# Reading a Nanobody Interface on a Carrier Domain

## The two sequences

The target was a carrier domain-containing protein from Gammaproteobacteria. Carrier domains typically hold reaction intermediates on a flexible phosphopantetheine arm.

Target sequence: MSDKMTQVRITDFILDRLSAQTHQPKENIDIQLPLANYGVDSIHALSLCAELEEWLNIEIEPTIAWDYPTIAQMAEFLESEVTAASR

The binder was a nanobody, a single antibody domain that meets its target mainly through three loops, CDR1, CDR2 and CDR3. Residues were numbered sequentially along each chain, not by an antibody scheme.

Starting binder sequence: QVQLQESGGGLVQPGGSLRLSCAASGDISSIDAVGWYRQAPGHQRELVAVKTRHGYELYTESVKGRFTISRDNARKMVYLQMNSLKPEDTAVYYCNAVTEPSPAYLGDYEDYWGQGTQVTVSS

Structure prediction before any mutation:
């Protein structure tokens, strides 16, 4: 129904995973800064993409973390992909 | 299954306040996010506020600082506190819940809606 609700839920999922991976509270993670600012390496980025692919039930190119390097950008792109897949 | 029932709408003067309530029943433990939407005549239904299971909140720009979404899990209630109401806030307000019956798939989510409650702001 609402693409904004989906985007918020994706944002929250990514924040929750990064909080766990980086041992930082979600409040300290800025969704407008690149993931690399929080020490996310390529293995963590690939793991995140794999978790998102399973959760969203869509195919996700592993390069999206480089193409959309902030949480906000990634969530917006992924919401558009989820919407397109549901037609 | 989740059932939602809104209450608390009504007629109020500009600058006034209302608190909308949404009683949830059924399998509320599967709720991943709750939200409030509104629809004015001739307009599309728009998101007003969201609160996720992990506490992330988002508000549409026109209500920021005036509206507050909250959730009381013990009472199975969702609230929207609306302060400093303006005529442009006049709409039918809908409670929404999104469930994730399987944590494996976002695409398998289910939307649940209340019947709506009218809020009218006029002098």

Structures and outcomes alike were computed, not measured: a model scored predicted interfaces, and the changes in binding came from those scores. Whether any of these designs binds in reality is unknown.

## The site on the target

The target surface considered here was mostly helical. One stretch ran from Lys4 to Asp16 and mixed greasy residues (Met5, Val8, Leu15) with charged ones (Lys4, Arg9, Asp12, Asp16). Near it lay the loop residues Met1, Ser2 and Ile31, along with Lys26, Glu54, Trp55, Leu56 and Val82. Such a surface offers a binder both hydrophobic patches to cover and charges to answer. The starting binder had no predicted placement reliable enough to read contacts from.

Each design below was made from the best design so far and compared with it.

## CDR3 and CDR1: positions 105, 35 and 106

Design 1 carried Y105N, in CDR3. Where Y105N was made, this binder's predicted affinity slipped. The mutation exchanged a large aromatic side chain for a small polar one. Neither version had a trustworthy placement, so contacts could not explain the loss. The start remained the best design so far.

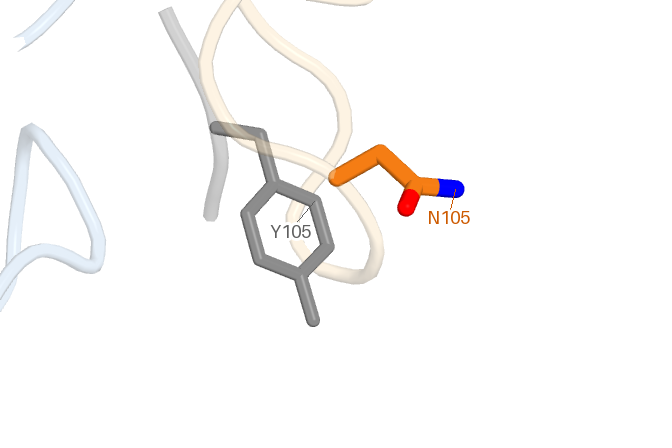
Close-up of Y105N, the old binder laid onto the new pose, with the old side chain in gray and the new one in orange; no target residue, which would be blue, is close enough to be drawn. Throughout, dashed lines are the polar contacts of just the one model drawn; the text counts only contacts that most of the models share.

Design 2 carried G35R, in CDR1. Following G35R, this binder was predicted to bind the target more weakly. Glycine has no side chain, while arginine brings a long, positively charged one. Again no reliable placement existed before or after, so the cause stayed open. The start was kept.

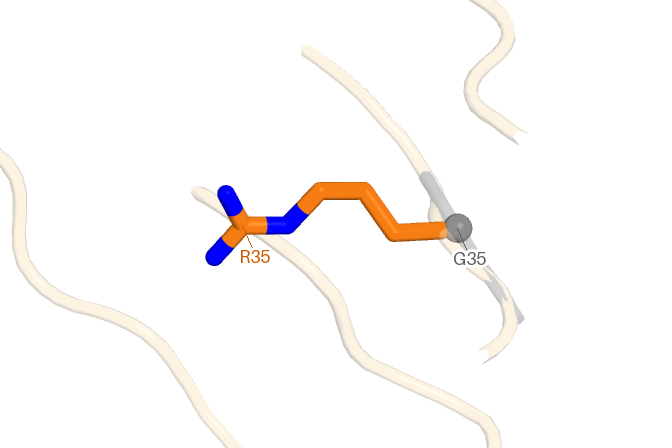
Close-up of G35R, the old binder laid onto the new pose, with no target residue close enough to be drawn.

Design 3 carried L106F, in CDR3. After L106F, the binder was expected to show a gain in affinity over the best design so far. Leu106 had no readable contacts. Phe106 lay against the target's Met1, Thr6, Arg9, Trp55, Leu56 and Val82, and its backbone hydrogen-bonded with the backbone of Trp55. A likely reason is that the flat aromatic ring suited this largely hydrophobic patch. L106F was carried forward.

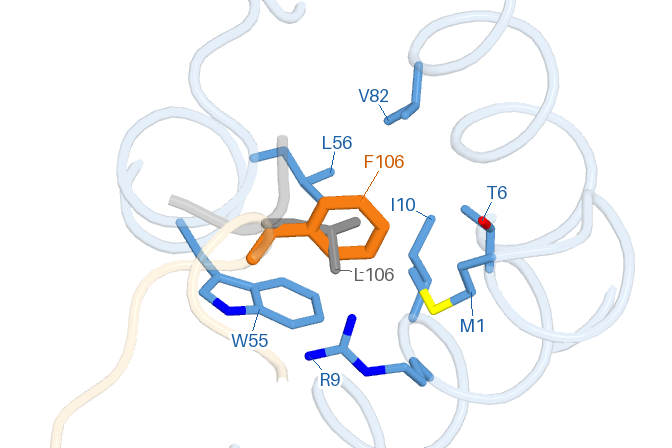
Close-up of L106F, with target residues Met1, Thr6, Arg9, Ile10, Trp55, Leu56 and Val82 drawn.

## CDR2 and CDR1: positions 53 and 33

Design 4 carried R53G, in CDR2. Our model suggested that R53G hindered recognition of the target. Arg53 had made no lasting contact with the target, and the glycine version lacked a dependable placement. The contacts therefore did not explain the loss. The best design so far, the start plus L106F, stayed in place.

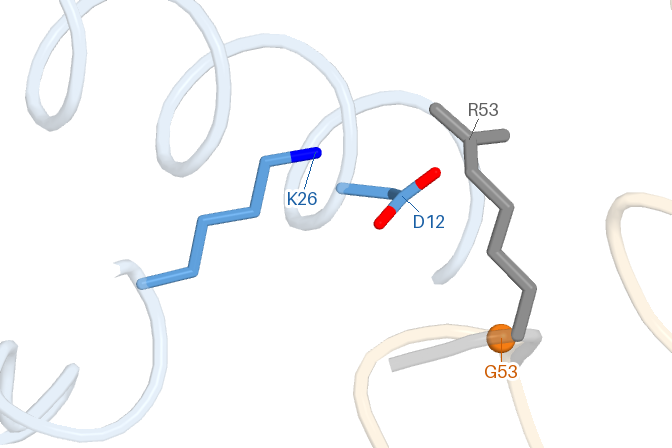
Close-up of R53G, the variant laid onto the earlier design's pose, with target residues Asp12 and Lys26 drawn.

Design 5 carried A33Y + A104G, in CDR1 and CDR3. With A33Y + A104G, the predicted hold of the binder on the target tightened. Ala33 had only grazed the target's Met5. Tyr33 covered Met5, Val8, Arg9 and Asp12 and hydrogen-bonded to Asp12. Position 104 touched Trp55 only lightly in both versions. Binder Glu100 settled against Arg9 while losing a hydrogen bond to Trp55, and His54 and Val98 gave up contacts with Asp12 and Met5. The new contacts pointed to tyrosine, which can cover greasy surface and still hydrogen-bond, but the two mutations were not separated. Both were carried forward.

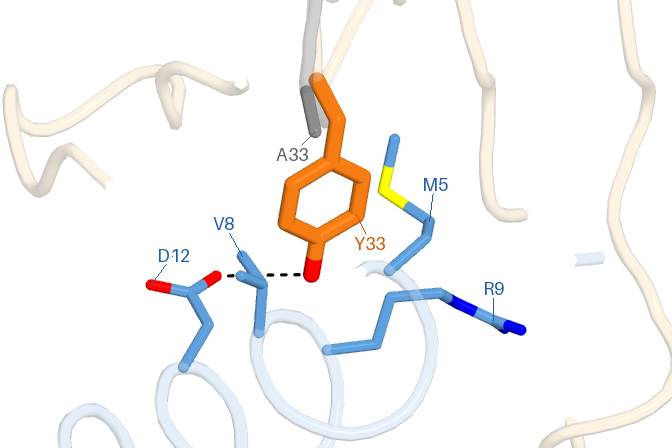
Close-up of A33Y, with target residues Met5, Val8, Arg9 and Asp12 drawn.

## CDR3 beside Met1, and the middle of the site

Design 6 carried V98D + Y109H, both in CDR3. V98D + Y109H was predicted to be strongly unfavorable for binding. Val98 had rested on the target's Met1, whereas Asp98 only brushed Met5 and Arg9. Tyr109 had covered Met1 and Arg9, and His109 kept only Arg9. Binder Tyr37 also lost its contact with Ser2, including a hydrogen bond. A charged aspartate is a poor partner for a greasy methionine, which may be part of the reason, though the pair left the shares unsettled. The best design so far did not change.

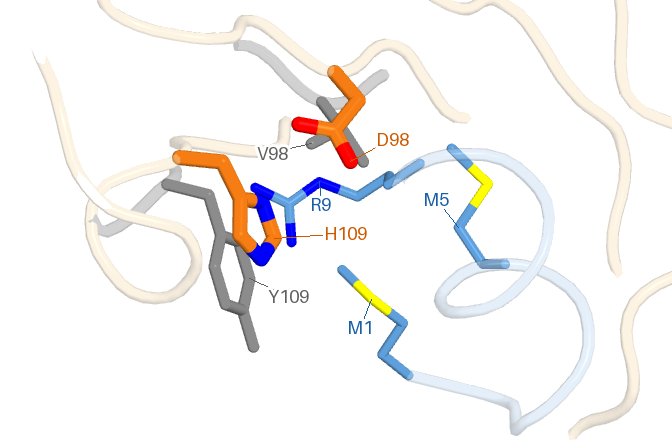
Close-up of V98D + Y109H, with target residues Met1, Met5 and Arg9 drawn.

Design 7 carried Y33P + L58G, in CDR1 and CDR2. Where Y33P + L58G was made, this binder's predicted affinity fell steeply. Tyr33 had covered Met5, Val8, Arg9 and Asp12, with a hydrogen bond to Asp12, and Leu58 had sat against Lys4 and Val8. The new version had no placement that could be trusted. Losing two sizeable side chains at once probably stripped cover from the target helix, but the blame could not be divided. The best design so far stood.

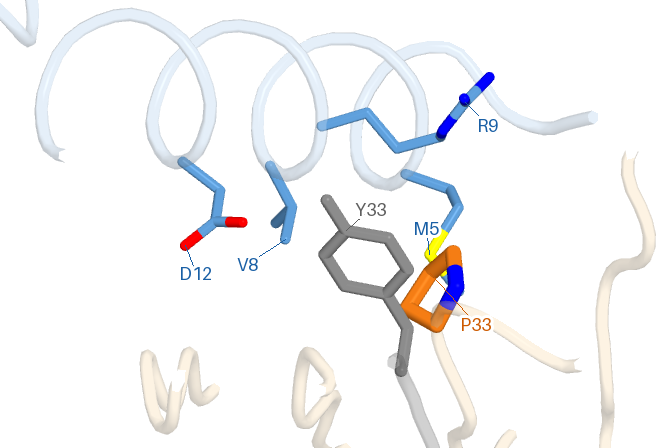
Close-up of Y33P, with target residues Met5, Val8, Arg9 and Asp12 drawn.

Design 8 carried Y109H alone. Following Y109H, this binder was predicted to bind the target more weakly. Tyr109 had covered Met1 and Arg9, and His109 kept only Met1. Elsewhere Thr52 gained a hydrogen bond to Asp12 and Tyr56 reached Leu15, while Tyr33 lost its hydrogen bond to Asp12 and Tyr37 lost its own to Ser2. Histidine is smaller than tyrosine, and the reduced cover plausibly mattered. The drop was milder than with V98D + Y109H, which suggests that V98D added harm of its own. The best design so far was retained.

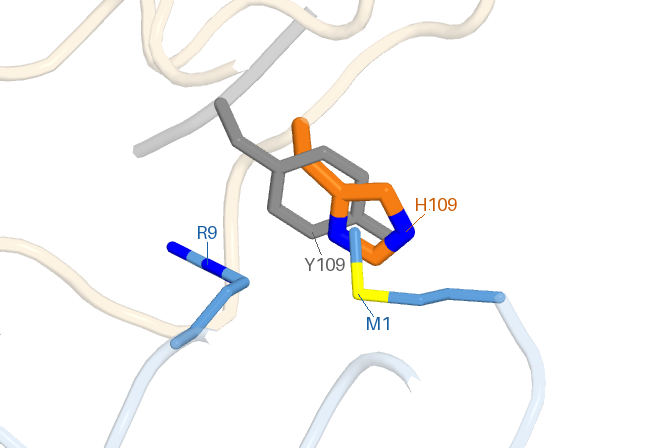
Close-up of Y109H, with target residues Met1 and Arg9 drawn.

## CDR3 beside Trp55, and CDR2

Design 9 carried G104V + Y105M, neighbors in CDR3. After G104V + Y105M, the binder was expected to show a large loss in affinity relative to the best design so far. Position 104 touched Trp55 only faintly before and after. Tyr105 had leaned on the target's Glu54, while Met105 moved to Asn57. Tyr109 gained a hydrogen bond from its side chain to the backbone of Met1, and His54 lost Lys26. These modest shifts did not account for so large a drop. Neither mutation was kept.

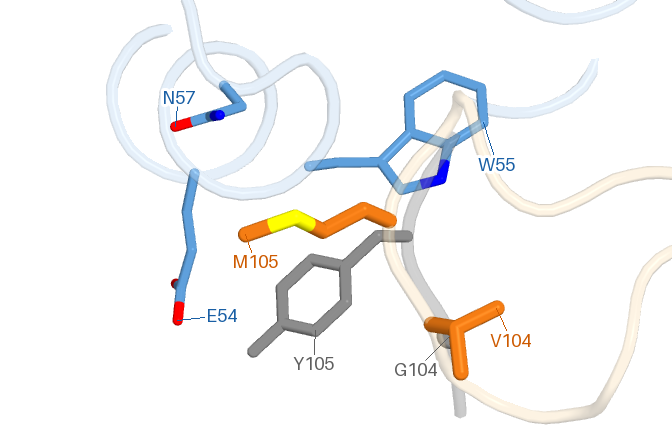
Close-up of G104V + Y105M, with target residues Glu54, Trp55 and Asn57 drawn.

Design 10 carried T52W + H54Y, both in CDR2. Our model suggested that T52W + H54Y severely hindered recognition of the target. Thr52 had lightly met Val8 and Asp12, and His54 had lain along Lys26 with a hydrogen bond to it. Neither replacement had a readable placement. Two larger aromatic side chains may have been too bulky for this part of the site, though the pair could not show which did more. The best design so far carried on.

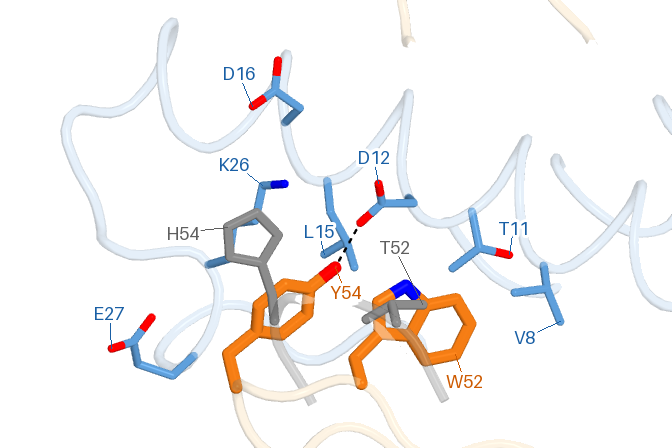
Close-up of T52W + H54Y, with target residues Val8, Thr11, Asp12, Leu15, Asp16, Lys26 and Glu27 drawn.

Design 11 carried V50L + Y105P, in CDR2 and CDR3. With V50L + Y105P, the predicted hold of the binder on the target loosened greatly. Val50 had nestled against Met5 and Val8, and Tyr105 against Glu54. No dependable contacts remained to read afterward. Leucine is greasy like valine, only larger, and proline is rigid, but nothing here told the two effects apart. The best design so far was unchanged.

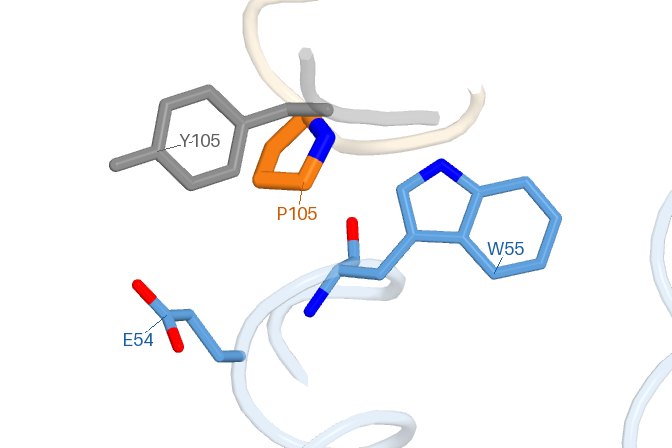
Close-up of Y105P, with target residues Glu54 and Trp55 drawn.

## CDR3 positions 106 and 100, and CDR1 again

Design 12 carried F106L. F106L was predicted to be strongly unfavorable for binding. Phe106 had covered Thr6, Arg9, Trp55, Leu56 and Val82, while its backbone hydrogen-bonded to Arg9 and to the backbone of Trp55. With leucine, no trustworthy placement survived. Leucine is hydrophobic too, so the likely shortfall was the aromatic ring. Phe106 stayed.

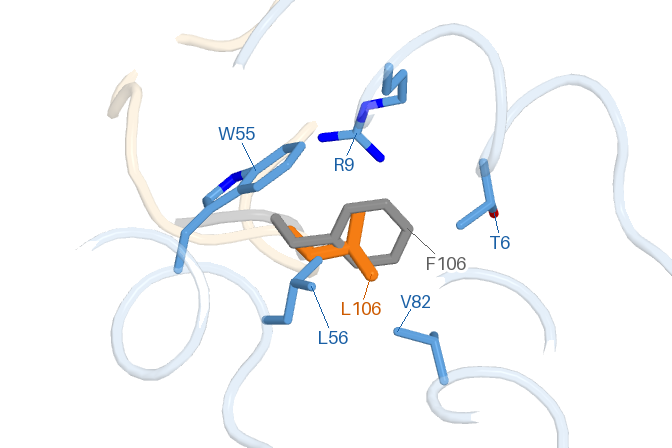
Close-up of F106L, with target residues Thr6, Arg9, Trp55, Leu56 and Val82 drawn.

Design 13 carried E100T + F106P, both in CDR3. Where E100T + F106P was made, this binder's predicted affinity dropped heavily. Glu100 had formed a salt bridge with the target's Arg9, and Phe106 had made the contacts just described. Threonine carries no charge and proline no aromatic ring, so both kinds of contact were probably weakened. No reliable placement was left to confirm it, and the shares stayed unknown. Both original residues were kept.

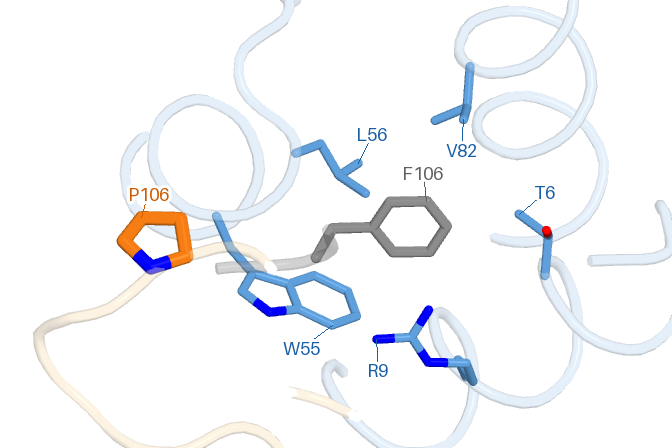
Close-up of F106P, the variant laid onto the earlier design's pose, with target residues Thr6, Arg9, Trp55, Leu56 and Val82 drawn.

Design 14 carried E100I + Y105N. Following E100I + Y105N, this binder was predicted to bind the target far more weakly. Ile100 only skimmed Arg9, without the salt bridge. Tyr105 gave up Glu54, and Asn105 made faint contact with Arg9 and Trp55. Tyr37 also lost Ser2, Val98 lost Met1, and Phe106 lost its backbone hydrogen bond with Trp55. An uncharged isoleucine cannot answer the charge on Arg9, a probable contributor, though the mutations came together. The best design so far held its place.

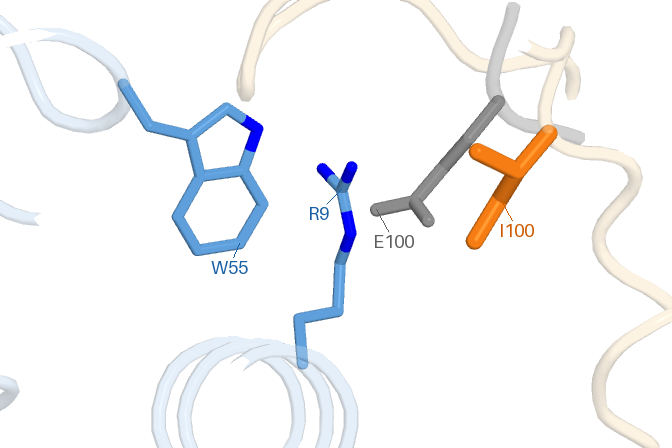
Close-up of E100I, with target residues Arg9 and Trp55 drawn.

Design 15 carried E100A + Y105F. After E100A + Y105F, the binder was expected to show a marked loss in affinity relative to the best design so far. Alanine removed the charge that had paired with Arg9, while phenylalanine kept the ring of Tyr105 and dropped its hydroxyl. The missing charge was the larger chemical change and perhaps the main cause, but no dependable placement remained to test that. Neither mutation went forward.

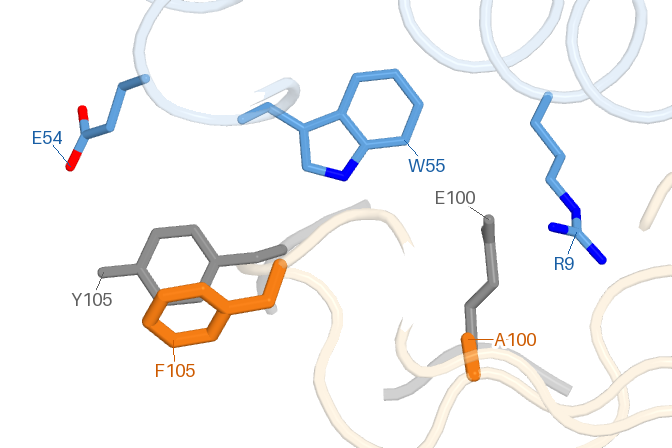
Close-up of E100A + Y105F, with target residues Arg9, Glu54 and Trp55 drawn.

Design 16 carried Y33A + F106A. Our model suggested that Y33A + F106A hindered recognition of the target. Ala33 kept only Arg9, losing Met5, Val8 and the hydrogen bond to Asp12. Ala106 kept Trp55, including the backbone hydrogen bond, and Leu56, but lost Thr6, Arg9 and Val82. Binder Asp32 gained a salt bridge with Arg9, and Thr52 a hydrogen bond to Asp12. Lost aromatic cover was the likely reason. Yet the drop was smaller than with F106L alone, which side-chain size does not explain; the new polar contacts may have compensated in part. The best design so far remained.

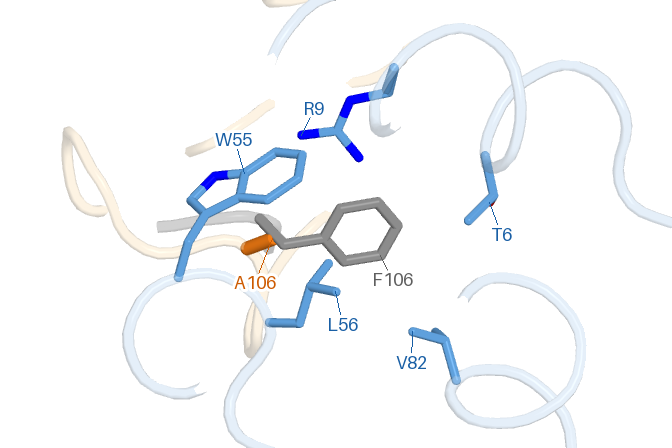
Close-up of F106A, with target residues Thr6, Arg9, Trp55, Leu56 and Val82 drawn.

## CDR2 beside the acidic residues

Design 17 carried L58Y + Y105N, in CDR2 and CDR3. With L58Y + Y105N, the predicted hold of the binder on the target tightened. Leu58 had touched Lys4 and Val8, and Tyr58 kept Val8. Asn105 met Glu54 and Trp55 only faintly, where Tyr105 had lain against Glu54. Binder Leu47 gained Met5 and Thr52 gained a hydrogen bond to Asp12, while Tyr33 lost Val8 and its own hydrogen bond to Asp12. The gain may have come from these contacts around the mutations, but the pair was never split. Both were carried forward.

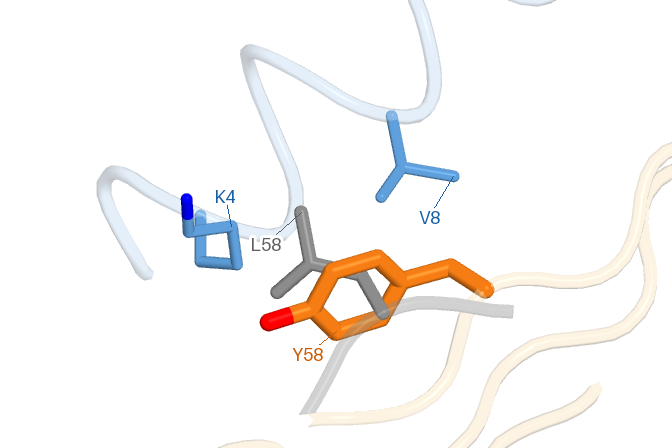
Close-up of L58Y, with target residues Lys4 and Val8 drawn.

Design 18 carried H54Y. H54Y was predicted to be unfavorable for binding. His54 had hydrogen-bonded to Asp12 and Asp16 and lain against both, as well as Lys26. Tyr54 kept only Lys26. Tyr33 regained a hydrogen bond to Asp12, but Thr52 lost its own. One possible reading is that the larger tyrosine fitted poorly here. His54 was kept.

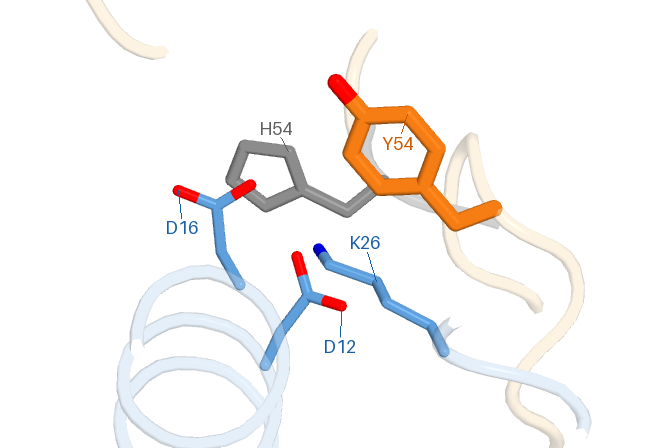
Close-up of H54Y, with target residues Asp12, Asp16 and Lys26 drawn.

Design 19 carried H54G + V98T, in CDR2 and CDR3. Where H54G + V98T was made, this binder's predicted affinity was preserved. Gly54 lost both acids and only grazed Lys26, and Thr98 met Met1 and Met5 lightly where Val98 had rested on Met1. Tyr33 lost Asp12, Tyr37 its hydrogen bond to Ser2, and Leu47 Met5. So many losses without a predicted cost went unexplained by the contacts. The best design so far was left as it was.

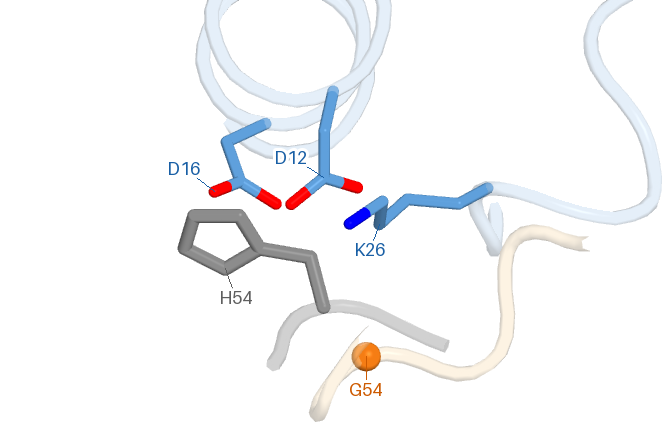
Close-up of H54G, with target residues Asp12, Asp16 and Lys26 drawn.

The overall best was therefore design 17, the start plus A33Y, L58Y, A104G, Y105N and L106F. It was predicted to bind far more strongly than the start, through an interface modelled with moderate confidence.

Final binder sequence: QVQLQESGGGLVQPGGSLRLSCAASGDISSIDYVGWYRQAPGHQRELVAVKTRHGYEYYTESVKGRFTISRDNARKMVYLQMNSLKPEDTAVYYCNAVTEPSPGNFGDYEDYWGQGTQVTVSS

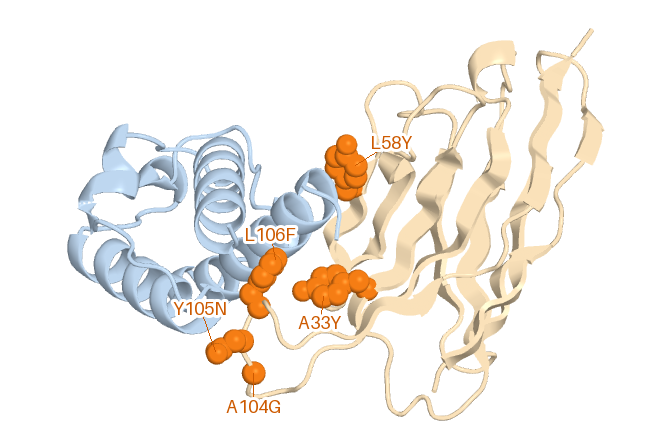
The whole final complex, with the target in pale blue, the binder in pale orange, and the side chains that differ from the start as orange spheres.

## What this target wants from a binder

The predictions favored, most clearly, phenylalanine at binder position 106, set against the target's Thr6, Arg9, Trp55, Leu56 and Val82. Leucine was predicted to be worse there in both directions of the exchange, and proline and alanine appeared only in losing pairs.

They also favored a negative charge at position 100, facing Arg9. Threonine, isoleucine and alanine all accompanied large predicted losses, though always beside a second mutation. At position 109, tyrosine over Met1 and Arg9 was preferred to histidine, a comparison made on its own.

Tyrosine at position 33 suited the mixed surface of Met5, Arg9 and Asp12. It arrived with A104G, and its replacements by proline and alanine were also paired, so its own share is uncertain. Tyrosine at 58 rests on thinner evidence, having come with Y105N. Position 105 itself gave mixed signals: asparagine was predicted to hurt the start, yet belonged to a later gain.

In CDR2, the predictions advised against tyrosine at 54, and against tryptophan at 52 at least alongside it. The polar contacts of His54 looked dispensable, since glycine was tolerated together with V98T. At position 98, beside Met1, threonine was tolerated in that pair, while aspartate is best avoided. Arginine at 35 and glycine at 53 were also predicted to cost affinity, for reasons the contacts did not show. Val50 is worth keeping until leucine is tried there without Y105P.

In short, the predictions favored aromatic side chains over the greasy patches, an acid opposite Arg9, and restraint with bulk near Asp12, Asp16 and Lys26.